# Shaping a nanobody against the protease inhibitor Inh

The starting design is a 120-residue nanobody (VHH), modelled against the protease inhibitor Inh from Burkholderiaceae with its CDR loops and part of its framework touching the target.

Target sequence: MKILKSIPLGCALIVFSHSVGAFSHSFNGEWDWRDAPISRTFSVDLKQHGRKLRGQYCAVAQNGNRVDCDDEENSNIEGDIDAAGQSATVSFSSFFGAKNGKAKIKMSDGRLIWHIIKNPTGGEFYAPSDAILDRH

Starting nanobody: QVQLQESGGGLVQPGGSLRLSCAASGFTSNVVSMSWVRQAPGEGREWVSSINVDIDDTYYADSVKGRFTIARDNVKNTLYLLMDSLKSDDTAVYYCARLSYIGGRLRISWGQGTQVTVSS

In silico complex, binder last:
């Protein structure tokens, strides 16, 4: 008889998610700071469309007393991926009113390297100056 | 899905008192901390007070120490901010925020806010 008794495999859809990728390079996804100090966390959700990069970070400091995060899909990171496809220079703001920050995001050995080039101003921000992030 | 709903704001004269409440609806899990954050017109967000859920440690911004008290009722799943000796500088929308682990990542939830206006 037909067949596929153990099929409720939604896995075919999951495979499409992982393997299909509408993008030429894989900055997409959720990234977490590997070796954050005990009192801090930092994560970045990135979406790549062609050479455009947009994203949102969540930066937590002081054991959760400072939460520079948003609970909606509001991007606070945007920029362009360079011609070599391995890095991007992005503008970013904090969720506490600091604006006009600049950061370099680089793909290296399957990890995401975050480095602030210019601190945002006009408010507080809790993104780290440097972080090496792993895919979640 | 968890939602945070603030209440208790209003118009009050300088020197007055208010108690803000933040009721959480839905499932509560893996909460790290809860906070009050305020935003005055034309300004960025300003952290006011936090409570760490595990150890019940409380923290206050210098601008509100001695005047405001944060408290949590675990049975009602409600966060409070007791505000005494209110000043015009305390005029703002007050937001409740909850930091929790969801899917192995820290996520923030914000309430809709409640207006506090201190004026004579």
């Amino acid at each position: 008889m037909k067949i596929l008794k153990s099929i409720p495999l939604g896995c075919a859809l999951i495979v499409f998610s992982h393997s299909v990728g509408a993008f030429s390079h894989s900055f997409n996804g959720e990234w977490d700071w590997r070796d954050a100090p005990i009192s801090r966390t930092f994560s970045v959700d990135l979406k790549q469309h062609g050479r455009k990069l947009r994203g949102q970070y969540c930066a937590v400091a002081q054991n959760g007393n400072r939460v520079d995060c948003d609970d909606e899909e509001n991007s606070n990171i945007e920029g362009d991926i360079d011609a070599a496809g391995q890095s991007a220079t992005v503008s970013f703001s904090s969720f506490f009113g600091a604006k006009n920050g600049k950061a370099k995001i680089k793909m290296s050995d399957g990890r995401l390297i975050w480095h602030i080039i210019k601190n945002p101003t006009g408010g507080e921000f809790y993104a780290p100056s440097d972080a090496i992030l792993d895919r979640h | 899905q968890v939602q945070l709903q603030e209440s208790g704001g209003g118009l009050v004269q300088p020197g007055g008192s208010l108690r803000l409440s933040c009721a959480a609806s839905g499932f509560t899990s893996n909460v790290v901390s809860m906070s009050w954050v305020r935003q005055a017109p034309g300004e960025g967000r300003e952290w006011v007070s936090s409570i760490n859920v595990d150890i019940d440690d409380t923290y206050y911004a210098d601008s509100v120490k001695g005047r405001f008290t944060i408290a949590r009722d675990n049975v009602k799943n409600t966060l409070y901010l007791l505000m005494d000796s209110l000043k015009s500088d305390d005029t703002a929308v007050y937001y409740c925020a909850r930091l929790s682990y969801i899917g192995g990542r820290l996520r923030i939830s914000w309430g809709q806010g409640t207006q506090v206006t201190v004026s004579s």

Residues are numbered sequentially along each chain, not by an antibody scheme. In the binder's CDR3, Arg105 forms salt bridges with the target's Glu30, Asp32 and Asp45. Binder Leu99 rests on target Val60, Gly64 and Val67, binder Leu106 on target Thr41, and binder Ile108 on target Val67, Cys69, Asp70 and Asp71.

The target's stretch from Gly64 to Arg66 meets the binder's Ser33 in CDR1, Trp47 in the framework, and Ser50 and Tyr59 in CDR2. Elsewhere in the framework, Arg45 lies against target Phe96, and Trp110 hydrogen-bonds to target Cys69 and Asp71.

All structures here are computed, as is every verdict on whether a mutation strengthens, weakens or maintains binding; nothing is measured. Each trial mutates the template, meaning the best design so far.

## Trial 1

What happens when the binder's CDR3 takes Leu99 to Arg and Arg105 to Ser? The variant is a far poorer predicted binder, so the template stays.

The model cannot place it reliably, which leaves only the old contacts to reason from. Arginine puts a charge where leucine meets the target's nonpolar Val60 and Val67, while serine cannot form salt bridges with target Glu30, Asp32 and Asp45. Either change could be responsible.

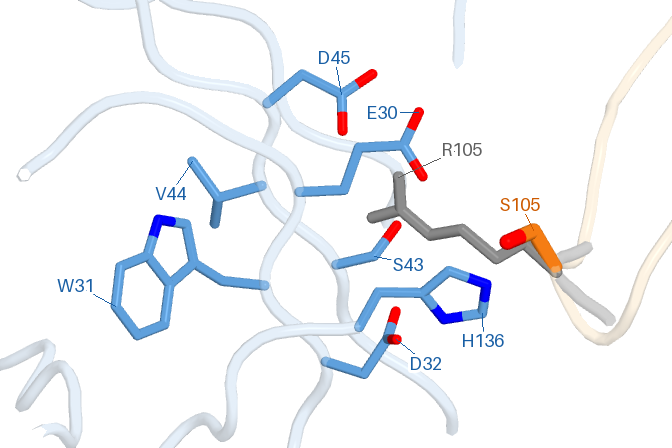
Binder Arg105 to Ser, overlaid on the template's pose, with the old side chain gray, the new one orange and target residues, including Glu30, Asp32 and Asp45, blue. In every panel, a dashed line is a polar contact in that particular model; the text follows the consensus of the predictions, so the two can differ.

## Trial 2

How does the binder fare with Ser50 to Thr in CDR2 and Arg107 to Trp in CDR3? It scores far below the template, and both mutations are dropped.

In the template, Ser50 sits against target Asn65, and Arg107 only grazes target Glu30. Both replacements add bulk, and tryptophan also removes a positive charge. With no dependable structure for the variant, the cause remains open.

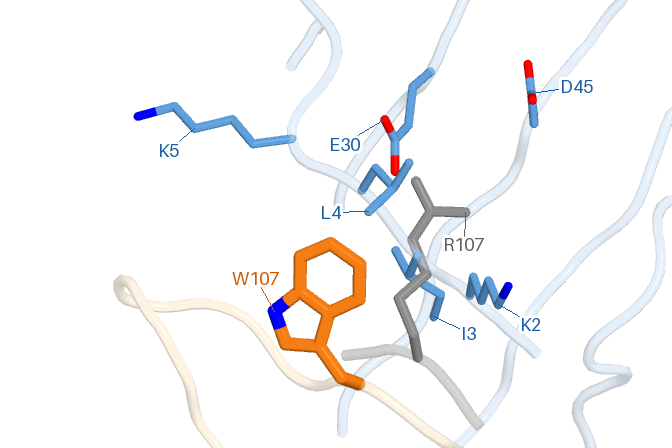
Binder Arg107 to Trp, shown with target Lys2 through Lys5, Glu30 and Asp45.

## Trial 3

What does Ile108 to Tyr do on its own in the binder's CDR3? It is expected to reduce affinity sharply and is not kept.

Isoleucine fits against target Val67, Cys69, Asp70 and Asp71. The tyrosine variant has no trustworthy placement, but a reasonable inference is that this surface cannot accommodate a large aromatic ring.

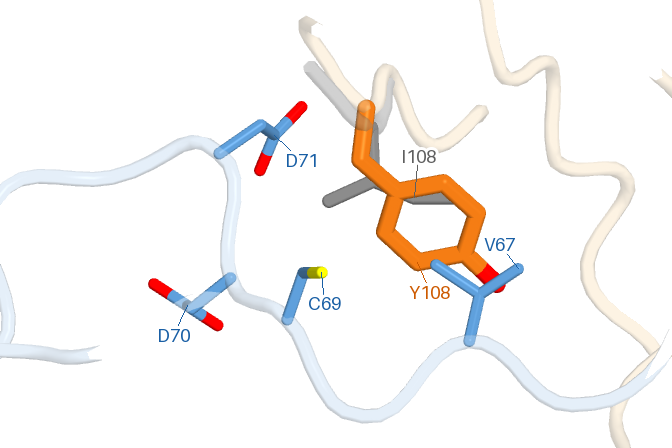
Binder Ile108 to Tyr beside target Val67, Cys69, Asp70 and Asp71.

## Trial 4

What follows from pairing Arg105 to His with Ser109 to Phe in the binder's CDR3? By the model, the variant is much less likely to bind, and the template stands.

The new contacts are uncertain. Histidine is shorter than arginine and mostly neutral, so it probably serves the target's acidic cluster poorly. Binder Ser109 only brushes target Asp71, and the effect of phenylalanine there cannot be separated out.

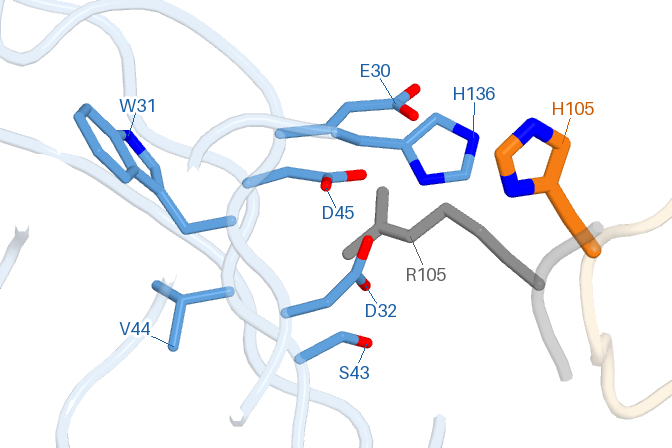
Binder Arg105 to His, overlaid on the template's pose near target Glu30, Asp32, Asp45 and His136.

## Trial 5

How do Leu106 to Val and Ile108 to Leu affect the binder? Together, these CDR3 mutations are expected to hurt badly, and neither is retained.

The original side chains lie against target Thr41 and the patch around target Val67, respectively. Both replacements remain hydrophobic, yet the model finds no convincing arrangement. Shape may therefore matter at one or both positions.

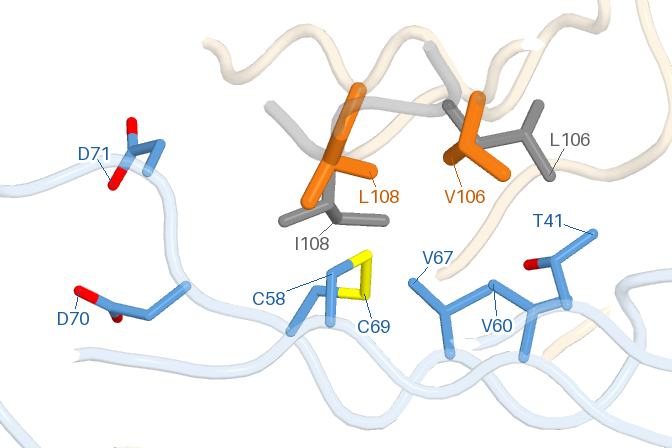
Binder Leu106 to Val and Ile108 to Leu, with target residues including Thr41, Val60, Val67 and Asp70.

## Trial 6

What if the binder carries Ser35 to Gln in CDR1 and Ile108 to Arg in CDR3? It becomes a much poorer predicted binder, leaving the template unchanged.

Ser35 makes only glancing contact with target Gly64, whereas Ile108 is well seated. Arginine might seem suited to the target's Asp70 and Asp71, but it could fit poorly against neighbouring Val67 and Cys69. That is conjecture, since the variant's position is unresolved and glutamine may contribute.

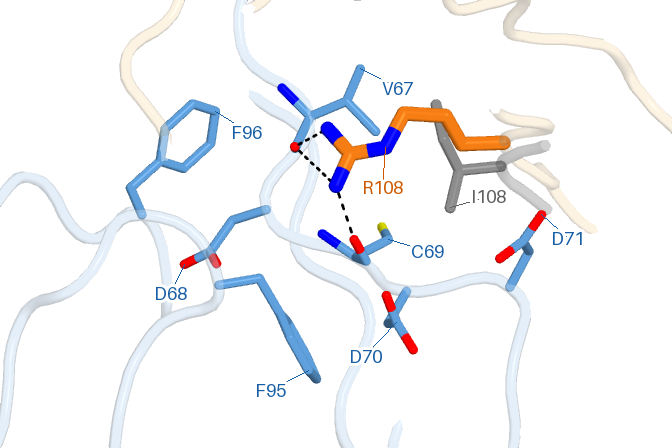
Binder Ile108 to Arg, with target Val67 through Asp71, Phe95 and Phe96.

## Trial 7

What is the effect of binder Arg105 to His alone? The variant scores far below the template and is set aside.

Besides its salt bridges, arginine hydrogen-bonds to target Ser43 and the backbone of target Trp31. No reliable complex emerges with histidine, plausibly because it lacks the charge and reach. This mutation is thus damaging even without its partner from trial 4.

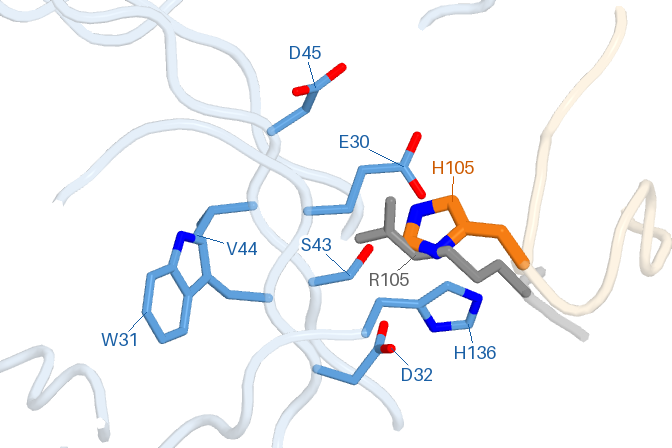
Binder Arg105 to His among target residues including Glu30, Trp31, Asp32, Ser43 and Asp45.

## Trial 8

How does the binder respond to Arg107 to His in CDR3? A large loss of affinity is expected, so arginine stays.

Its faint contact with target Glu30 does not explain so large an effect, and the variant cannot be placed with confidence. Arginine may support the loop's shape or offer longer-range attraction to the acidic surface.

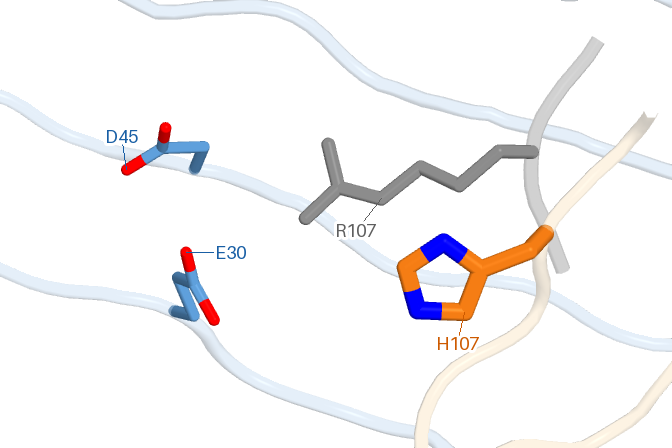
Binder Arg107 to His, with target Glu30 and Asp45.

## Trial 9

What comes of Thr58 to Ile in the binder's CDR2 together with Ile108 to Leu in CDR3? The model rates this variant far less likely to bind, and it is discarded.

Thr58 has no lasting contact with the target, and the variant's contacts are unknown. Leucine at binder position 108 also appears in trial 5, suggesting that its different branching suits the target's Val67 patch poorly. Neither trial isolates it, however.

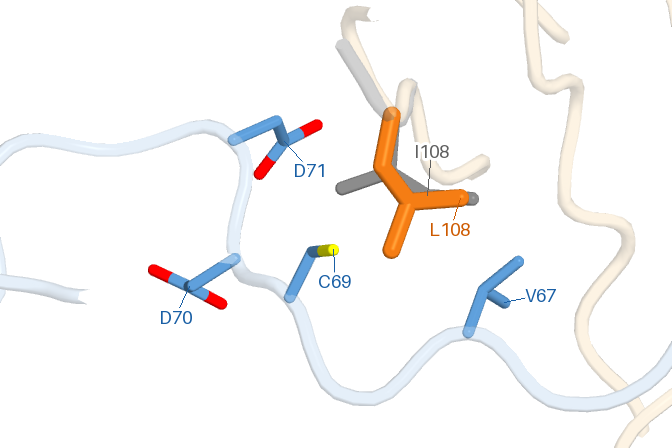
Binder Ile108 to Leu, overlaid on the template's pose beside target Val67, Cys69, Asp70 and Asp71.

## Trial 10

What happens with Val32 to Ile in the binder's CDR1 and Gly103 to Asp in CDR3? The result is a better predicted binder and becomes the template.

Ile32 just reaches target Asn63, where valine has no steady contact. Asp103, like the glycine before it, only skims target His136. These marginal contacts do not explain the gain. Replacing glycine might stiffen the loop, but neither mutation can be credited alone.

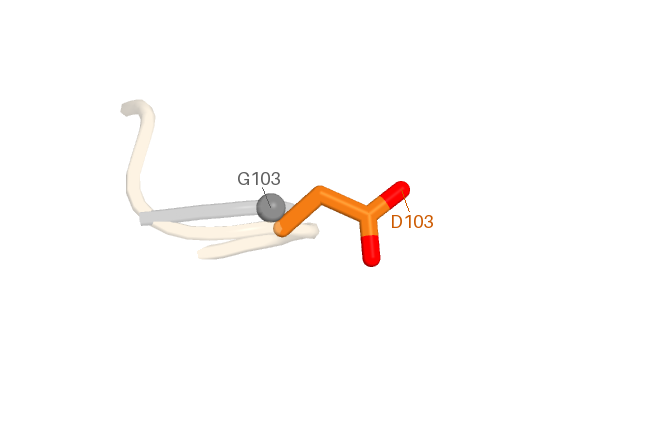
Binder Gly103 to Asp, with no target residue near enough to be drawn.

## Trial 11

How does the binder fare with Ser35 to Gln in CDR1 and Arg105 to Val in CDR3? The pair is expected to hurt and is not carried forward.

Glutamine settles against target Val67, where serine only brushes target Gly64 and Asn65. Valine loses arginine's salt bridges and keeps just a light touch on target His136. Among other shifts, binder Arg45 gains a salt bridge to target Asp70 but loses its backbone hydrogen bond with target Phe96, and binder Trp110 loses its bond to target Cys69. The gains apparently cannot offset these losses and an unpaired acidic cluster.

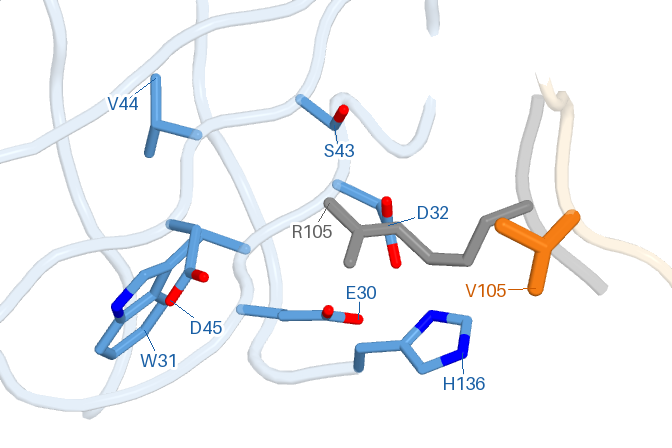
Binder Arg105 to Val, with target residues including Glu30, Asp32, Asp45 and His136.

## Trial 12

What does Leu106 to Ala do in the binder's CDR3? It is expected to enhance affinity, and it joins the template.

Leucine presses on target Thr41 and Val60, while alanine scarcely reaches those residues or Cys58. Binder Tyr101 now lies against target Thr41 and hydrogen-bonds to it, although binder Arg105 loses its bond to target Ser43. The smaller side chain seems to make room for tyrosine, a more suitable partner for the polar threonine.

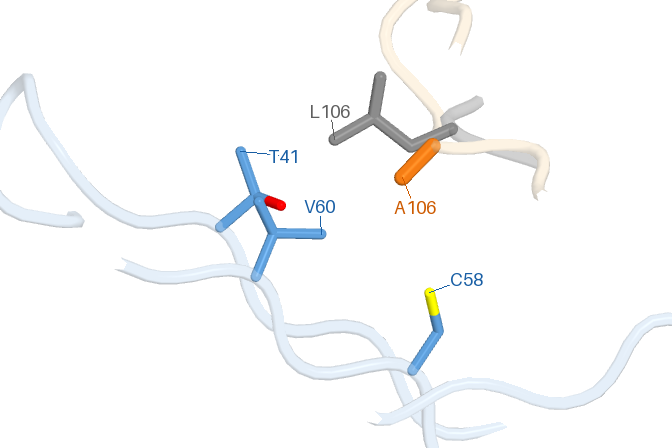
Binder Leu106 to Ala beside target Thr41, Cys58 and Val60.

## Trial 13

What if the binder's CDR3 takes Arg105 to Tyr and Ala106 to Asp? This variant scores far below the template, which remains as it is.

Tyrosine contacts and hydrogen-bonds to target Glu30 and His136, but the salt bridges disappear. Aspartate hydrogen-bonds to target Thr41, while binder Tyr101 loses its hold there. Removing a positive charge and adding a negative one near an acidic surface probably costs more than the new bonds return.

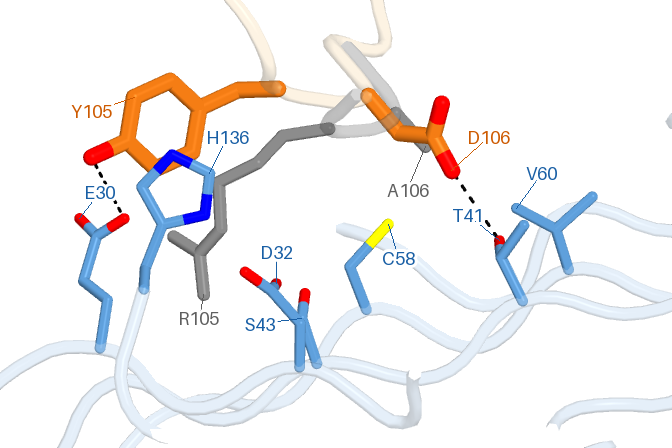
Binder Arg105 to Tyr and Ala106 to Asp, with target residues including Glu30, Asp32, Thr41 and His136.

## Trial 14

How do Tyr59 to His in CDR2 and Ile108 to Val in CDR3 affect the binder? By the model, it is more likely to bind, and both mutations enter the template.

Histidine keeps tyrosine's contact with target Asn65 and adds a hydrogen bond. Valine, branched at the beta carbon like isoleucine, touches the same target residues as before. Binder Ser50 moves its hydrogen bond from the backbone of target Asn65 to the side chain, and binder Asn52 gains one to the backbone of target Asn63. This richer polar network may explain the gain, though the mutations are not tested separately.

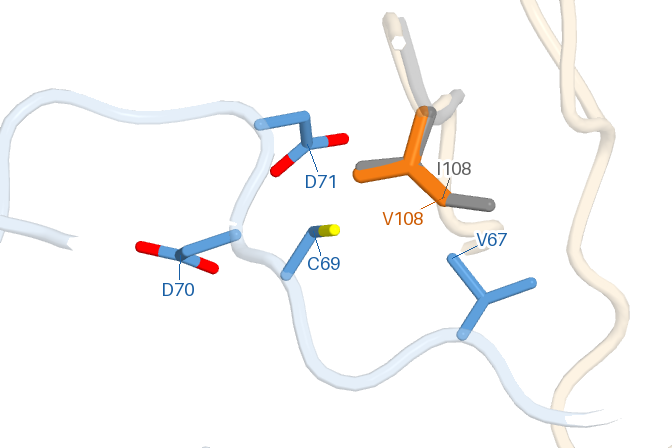
Binder Ile108 to Val beside target Val67, Cys69, Asp70 and Asp71.

## Trial 15

What follows from Ser33 to Gln in the binder's CDR1 and Ala106 to Val in CDR3? The variant is a poorer predicted binder, so the template is retained.

Glutamine trades serine's hydrogen bond to the backbone of target Gly64 for bonds to target Asn63 and Asn65. Valine makes fuller contact than alanine with target Thr41 and Val60. However, the binder's Trp47, Asn52 and His59 lose their hydrogen bonds to the target's Glu124, Asn63 and Asn65, respectively. Glutamine may compete with its neighbours, and added bulk at binder position 106 may also count.

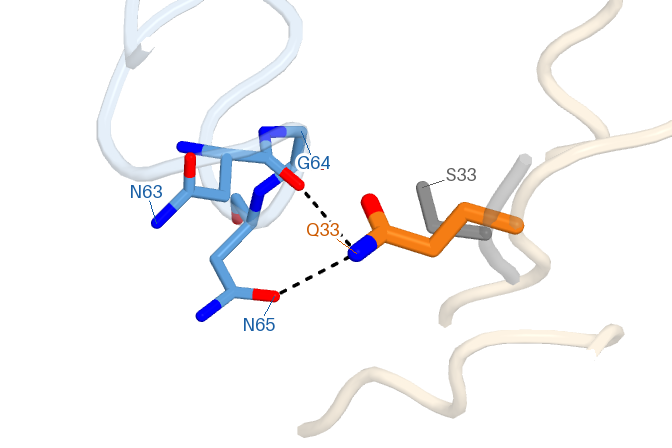
Binder Ser33 to Gln, with target Asn63, Gly64 and Asn65.

## What the predictions favor

The best design comes from trial 14 and carries Val32 to Ile, Tyr59 to His, Gly103 to Asp, Leu106 to Ala and Ile108 to Val. It is a far better predicted binder than the start, with a confidently modelled interface.

Final nanobody: QVQLQESGGGLVQPGGSLRLSCAASGFTSNVISMSWVRQAPGEGREWVSSINVDIDDTHYADSVKGRFTIARDNVKNTLYLLMDSLKSDDTAVYYCARLSYIDGRARVSWGQGTQVTVSS

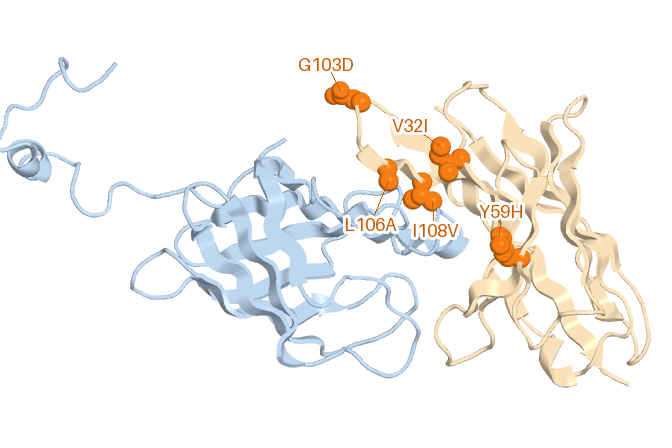
The whole final complex, with the target pale blue, the binder pale orange and side chains that differ from the start as orange spheres.

The predictions favor a long, positive side chain, arginine, at binder position 105, facing the target's Glu30, Asp32 and Asp45. They also favor keeping binder Arg107, despite its sparse contact. Binder position 108 appears to suit compact, beta-branched valine or isoleucine, and position 106 a small alanine that lets Tyr101 reach target Thr41.

Along the target's Asn63 to Asn65, the favored binder offers hydrogen bonds from Ser33, Trp47, Ser50, Asn52 and His59. Its Leu99 covers target Val60 and Val67, its Val37 and Arg45 meet target Phe96, and its Trp110 holds target Cys69 and Asp71, though none of these residues is tested alone.

The changes to avoid, by the model, are removing the positive charge at binder position 105 or 107 and placing tyrosine at 108. On the weaker evidence of paired mutations, the same goes for leucine or arginine at 108, aspartate or valine at 106, and glutamine at 33 or 35.